Student: The target is a tyrosine-specific protein phosphatase domain-containing protein from Actinomycetota: MTTSLTSLPRSARPDSPHRMWREICWVDTQLAVSGDLPMNSDAAREQLEMWEEAGITDVFDMRGECDDTEFIHAHSHIRSHWFGVDDNGGKRSDAWFASLTEKCSEVLSDPNCKILVHCHMGVNRGPSAMYAVMLTQGWGHLDALRAIRNARPIAGIIYAADAARWHASQAGKSQTEISALGSEVEEWLERNYLDLAYVIRSIGNRIAQI

The starting design is a 67-residue minibinder: MKAVEKAIRESSLSDGDKKDFLQELANAKTPKERVNVQLDVFGKGRGKNKKLWKEVYKEIMEYYYKQ

In silico complex, binder last:
């Protein structure tokens, strides 16, 4: 039994998430998100070449489980910045947001620099870090979510409310305002539901094939 | 008792869903089979089942990050 298109969540199950996994998704002229480099050395060099050809000058890696810095510096001119954390579904710390956004802001002050923020699957840690960066660059808290989801429909951004609360706190907003901003983000993600189990399964099945 | 199984038992899932998921986990013979059950649980754990959602998500991602 089919339902009316107006009753289905838009983009809840984007087509073929595994094909978008390592695509460079431009959120703005200086801002991109993606999955990580392949484990195979030759494939990783090809992906890194694609990053350079796309104009990426700096990569920000959110993976707590590995650090590609030596590889990136040996095979490209790209500057690597490691801000790794576990992808455990828990609260992301204020310190993590503060340190990664400070470095991103330094890099972004040069209009010729373009950053790629990534993690393993490019679904949660990377897109959530990008959301925090966009807030510090002056984006509205819902406009940033829309921009990330438009550029990368598979982005879950599950740490976005933590980032919004952190950023509002940094701006000196009241506890009531901080709570309201966090709730607005959570409500937006509910209304724009992404089936993360479907996305993770699609990418995970691709990993198992290699 | 493993952390995901404890979280299922303590969750606000229906008794039927708890029974079914726990039986599927008991029947899982490989890490891949366990993760597939956990992905199904993950879909049910969103919203008001935050502790369940967190435990399941953690184990799913640990599996994929070790591969």
């Amino acid at each position: 039994m089919t339902t009316s298109l107006t009753s289905l969540p838009r983009s809840a199950r984007p087509d073929s998430p595994h094909r978008m996994w390592r695509e460079i998704c431009w959120v703005d002229t200086q801002l991109a998100v993606s999955g990580d480099l392949p484990m195979n050395s030759d494939a990783a060099r090809e992906q890194l070449e694609m990053w350079e050809e796309a104009g990426i000058t700096d990569v920000f890696d959110m993976r707590g489980e590995c650090d590609d810095t030596e590889f990136i510096h040996a095979h490209s001119h790209i500057r690597s910045h490691w801000f790794g954390v576990d992808d455990n579904g828990g609260k992301r710390s204020d310190a993590w947001f503060a340190s990664l956004t400070e470095k991103c802001s330094e890099v972004l002050s040069d209009p010729n620099c373009k950053i790629l923020v990534h993690c393993h699957m490019g679904v949660n840690r990377g897109p959530s870090a990008m959301y925090a960066v966009m807030l510090t660059q002056g984006w509205g808290h819902l406009d940033a979510l829309r921009a990330i989801r438009n550029a990368r429909p598979i982005a879950g951004i599950i740490y976005a409310a933590d980032a919004a609360r952190w950023h509002a706190s940094q701006a000196g907003k009241s506890q009531t305002e901080i709570s309201a901003l966090g709730s607005e983000v959570e409500e937006w993600l509910e209304r724009n539901y992404l089936d993360l189990a479907y996305v993770i399964r699609s990418i995970g099945n691709r990993i198992a094939q290699i | 008792m493993k952390a995901v199984e404890k979280a299922i038992r303590e969750s606000s899932l229906s008794d039927g869903d708890k029974k079914d998921f726990l039986q599927e986990l008991a029947n899982a013979k490989t890490p891949k089979e366990r993760v597939n059950v956990q992905l199904d649980v993950f879909g049910k754990g969103r919203g008001k089942n935050k502790k369940l959602w967190k435990e399941v998500y953690k184990e799913i991602m640990e599996y994929y990050y070790k591969q």

How does it sit?

Tutor: All structures and binding outcomes here are computed, not measured. The binder's third helix lies against the target's Leu196, Ala197, Ile200 and Arg201. Its fourth reaches that same helix and the target loops bearing Asp87 to Gly90, His120 and Met121.

Student: Binder Asp40 forms a salt bridge with target Arg201. What about glutamine in its place?

Tutor: That mutant is a far poorer predicted binder. Gln40 finds no steady partner, and binder Asn36 loses its hydrogen bond to Arg201. The arginine probably needs an opposing charge, which an amide lacks.

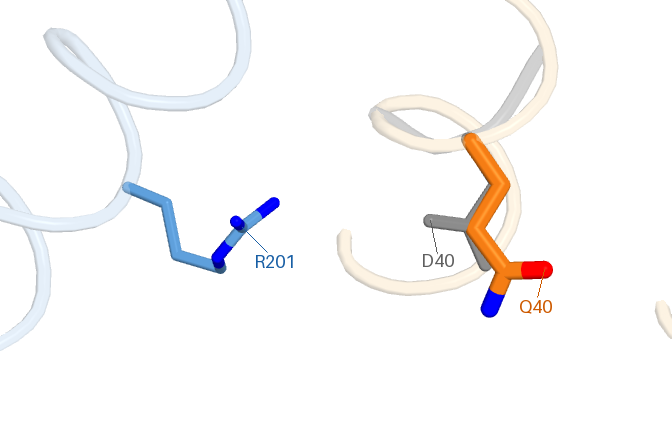
Glutamine in place of Asp40 near target Arg201, with old side chains gray, new ones orange and target residues blue. Each close-up shows one of several predicted models, with close polar atoms joined by dashes; the discussion ignores those that don't recur across predictions.

Student: And methionine in place of Gln38, which has no steady target contact?

Tutor: The prediction is about level. Methionine makes none either. Asn36's hydrogen bond disappears here too, so it seems dispensable.

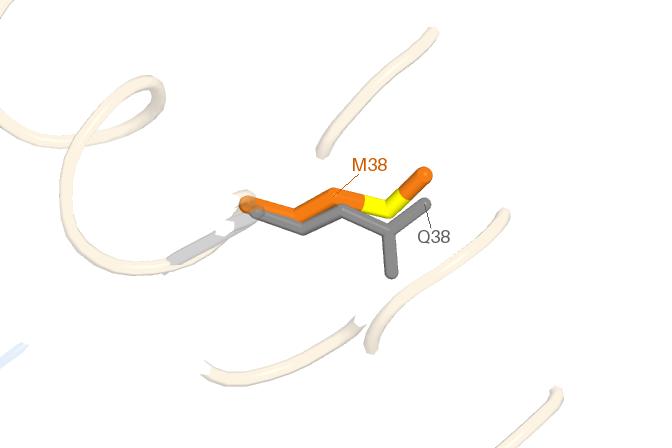
Methionine in place of Gln38, with no target residue close enough to draw.

Student: Trp53 rests against the target's Gly89 and Ile158. What does valine in its place do?

Tutor: Expected affinity hardly changes. Valine loses both contacts, suggesting the large ring contributes little overall.

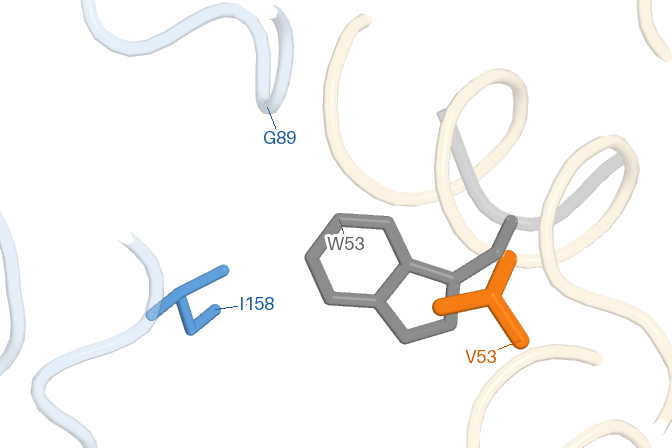
Valine in place of Trp53, with target Gly89 and Ile158.

Student: How about phenylalanine in place of Lys58, which touches target Asn88?

Tutor: It comes out behind in the prediction. Phenylalanine still touches Asn88, but lysine may better suit this polar loop, with target Asp86 and Asp87 nearby.

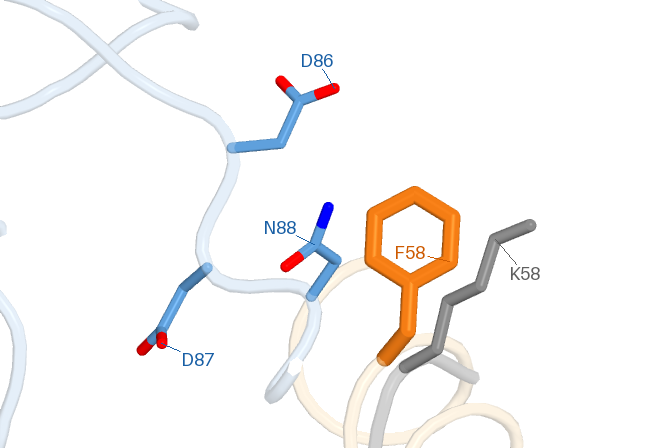
Phenylalanine in place of Lys58, with target Asp86, Asp87 and Asn88.

Student: Arg46, in a binder loop, leans on target Tyr193. What about leucine in its place?

Tutor: This is a better predicted binder and becomes the best design so far. Leucine has no steady target contact, and Asn36's hydrogen bond to Arg201 now involves backbone. Neither clearly explains the gain.

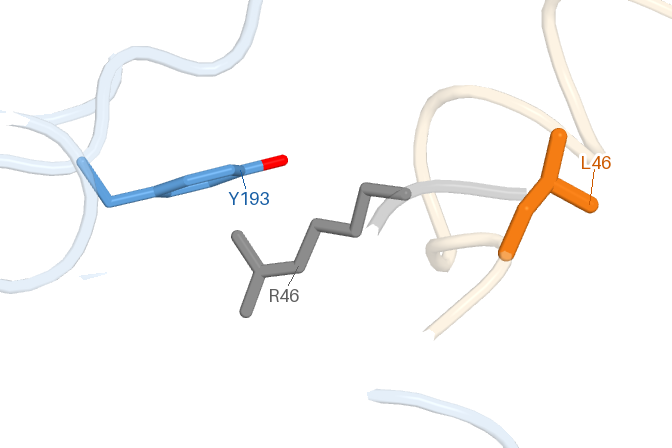
Leucine in place of Arg46, with target Tyr193.

Student: Keeping Leu46, what about histidine in place of Lys54 and isoleucine in place of Tyr64? The lysine touches target Gly89 and Gly90; the tyrosine covers Met121, Ile200 and Gly204.

Tutor: The pair is expected to reduce affinity sharply. His54 hydrogen-bonds to Gly89's backbone, while Ile64 leaves the tyrosine's patch for target Ile210. Uncovering that patch may be costly, but either substitution could be responsible.

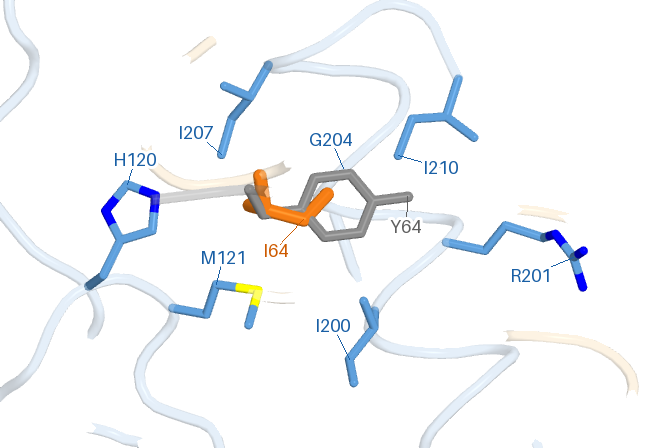
Isoleucine in place of Tyr64, with target residues including Met121, Ile200, Gly204 and Ile210.

Student: Tyr65 touches the target's Glu65 and His120 and hydrogen-bonds to Asp87 and Arg125. And serine in its place?

Tutor: It comes out ahead in the prediction and is carried forward. Serine touches only Glu65, but binder Tyr64 gains a backbone hydrogen bond with His120, and binder Met61 shifts from Met121 to Asp87. A smaller side chain may let the helix settle better against these loops.

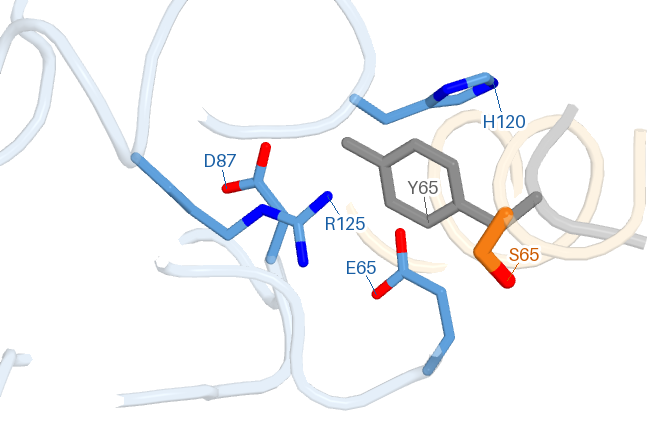
Serine in place of Tyr65, with target Glu65, Asp87, His120 and Arg125.

Student: With Leu46 and Ser65 aboard, what about tyrosine in place of Asp20, which has no steady target contact?

Tutor: Predicted binding stays much the same. This second-helix position remains outside the interface.

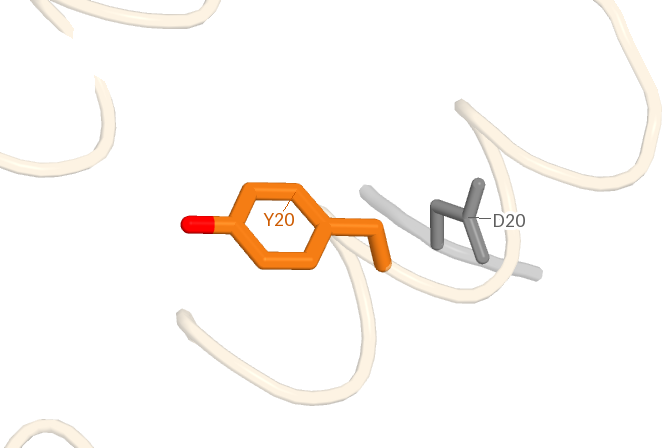
Tyrosine in place of Asp20, with no target residue close enough to draw.

Student: Ile60 grazes target Ile200, and Ser65 touches target Glu65. What about methionine in place of Ile60 with tyrosine in place of Ser65?

Tutor: That mutant falls far behind in the prediction, with no reliable placement on the target. Tyrosine undoes an earlier gain, but previous designs docked with it, so methionine may contribute too.

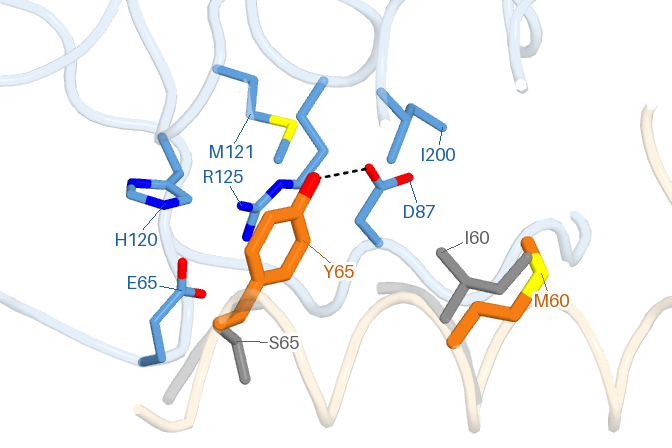
Methionine in place of Ile60 and tyrosine in place of Ser65, with target residues including Glu65, Asp87 and Ile200.

Student: And histidine in place of Tyr64, which covers target Met121, Ile200 and Gly204?

Tutor: It is a poorer predicted binder. The backbone hydrogen bond with His120 and the Met121 contact survive, but Ile200 and Gly204 are lost. The smaller, more polar ring apparently cannot span this nonpolar patch.

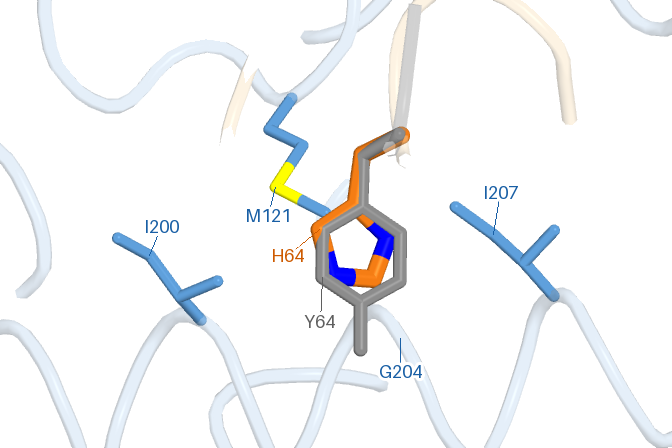
Histidine in place of Tyr64, with target Met121, Ile200, Gly204 and Ile207.

Student: What about glutamate in place of Asp40, the partner of target Arg201, with arginine in place of Tyr64 on that patch?

Tutor: Expected affinity drops steeply, and the model cannot place the binder confidently. Glutamate keeps the charge but adds length, while arginine brings charge to a nonpolar surface. Either could be at fault.

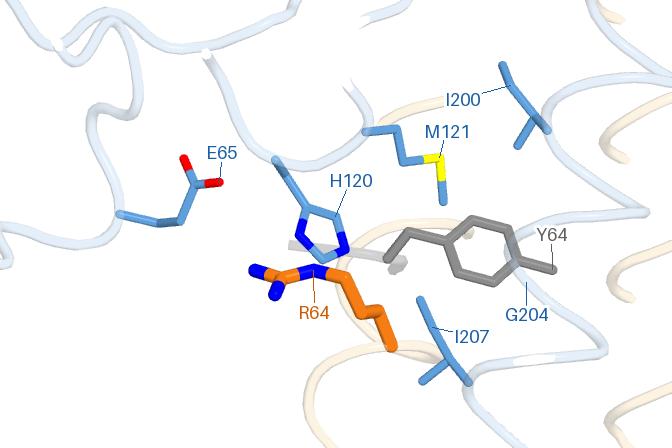
Arginine in place of Tyr64, with target residues including Met121, Ile200 and Gly204.

Student: Leu46 has no steady contact, and Trp53 now touches only target Ile158. What about arginine in place of Leu46 and leucine in place of Trp53?

Tutor: Together they are expected to enhance affinity, giving a new best design so far. Arg46 regains Tyr193, while Leu53 has no steady contact. Neither earns the credit alone: removing this arginine helped earlier, and shrinking Trp53 to valine was neutral.

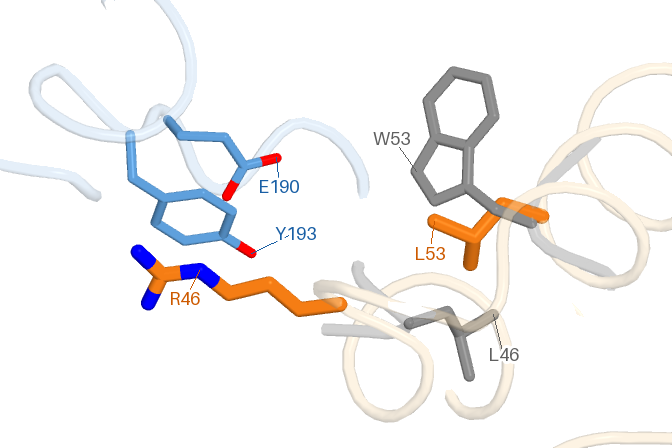
Arginine in place of Leu46 and leucine in place of Trp53, with target Glu190 and Tyr193 and the old binder overlaid on the new pose.

Student: From that design, what about glutamate in place of Ile60, at the edge of target Ile200?

Tutor: It is a much poorer predicted binder, with no dependable pose. A charge may be unwelcome beside Ile200, or isoleucine may support the binder's own fold. The latter could also fit the methionine mutant.

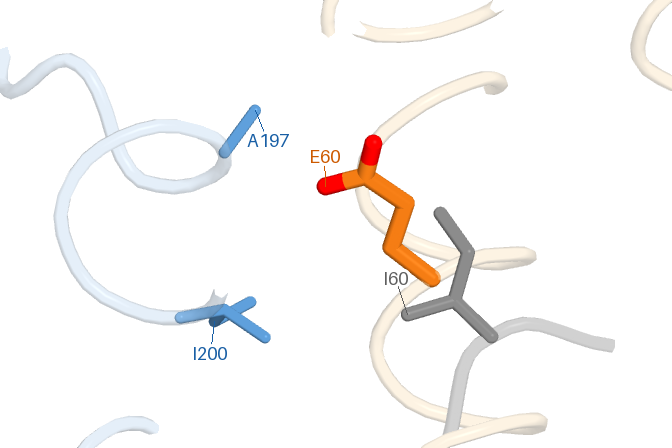
Glutamate in place of Ile60, with target Ala197 and Ile200.

Student: Tyr57 hydrogen-bonds to target Asp87 and Asn124 and touches Gly89 and Ile158. And tryptophan in its place?

Tutor: The prediction is essentially a tie, so tyrosine stays. Tryptophan keeps the Asp87 bond, loses the one to Asn124 and reaches Leu196 and Ile200. Added packing may offset the lost bond.

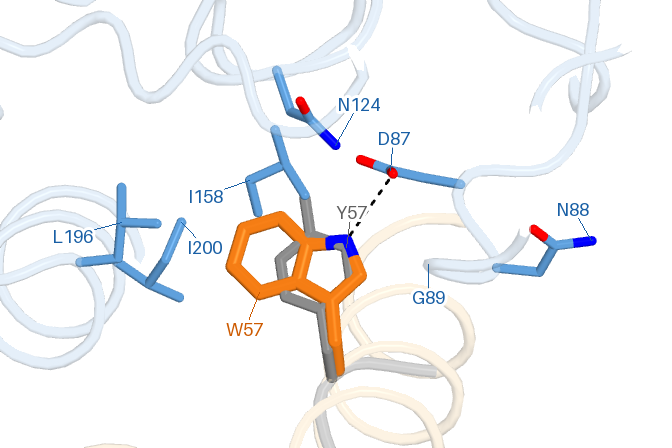
Tryptophan in place of Tyr57, with target residues including Asp87, Asn124, Ile158, Leu196 and Ile200.

Student: What about leucine in place of Lys32, which just brushes target Ala208?

Tutor: Expected affinity is about unchanged. Leucine makes no steady contact, so this position looks peripheral.

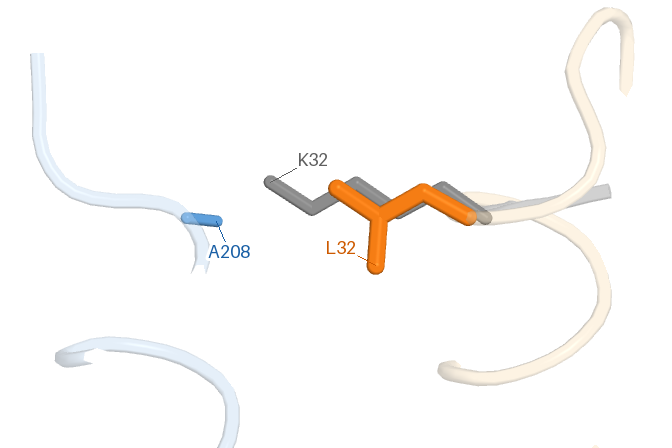
Leucine in place of Lys32, with target Ala208.

Student: Leu39 nestles against target Ala197, Ile200 and Arg201. How does tyrosine fare in its place?

Tutor: It comes out far behind in the prediction. Tyrosine keeps Ile200 and Arg201 but loses Ala197, perhaps being too bulky to seat against that helix.

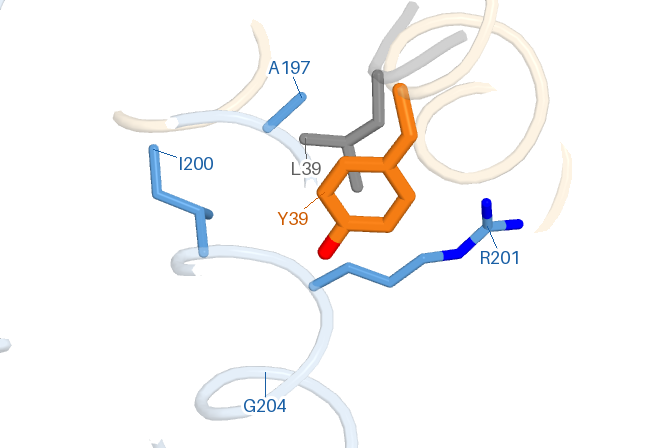
Tyrosine in place of Leu39, with target Ala197, Ile200, Arg201 and Gly204.

Student: And phenylalanine in place of Leu39, against those same three residues?

Tutor: It is expected to reduce affinity, though less than tyrosine. All three contacts remain, suggesting that a flat ring fits less well than branched leucine, and that tyrosine's hydroxyl adds a further cost.

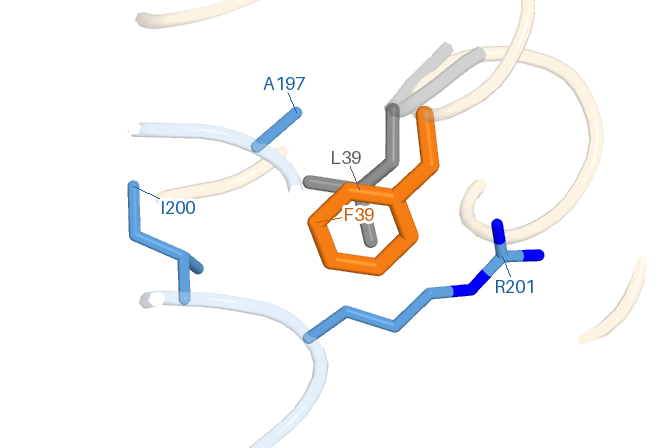
Phenylalanine in place of Leu39, with target Ala197, Ile200 and Arg201.

Student: Which design is best overall?

Tutor: The one with leucine in place of Trp53 and serine in place of Tyr65, with the original Arg46 restored. It is a far better predicted binder than the start, with a confidently modelled interface: MKAVEKAIRESSLSDGDKKDFLQELANAKTPKERVNVQLDVFGKGRGKNKKLLKEVYKEIMEYYSKQ

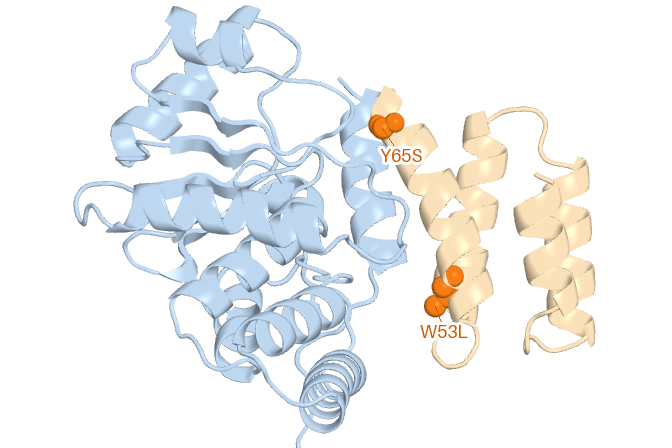
The final complex, with the target pale blue, the binder pale orange and side chains differing from the start as orange spheres.

Student: So what does this target want from a binder?

Tutor: Along the target's helix, the predictions favor aspartate at binder position 40 facing Arg201, leucine at 39 against Ala197 and Ile200, and tyrosine at 64 spanning Met121, Ile200 and Gly204. Toward its loops, they favor a hydrogen-bonding aromatic at 57 by Asp87, lysine at 58 by Asn88, and small serine at 65. The binder's Phe42, Arg46, Lys54 and Met61 complete the interface, though their individual value is unsettled, and position 53 needs no large ring. The predictions argue against neutralizing Asp40, aromatics at 39 or 58, a smaller polar ring at 64, and a negative charge at 60, where isoleucine is best kept.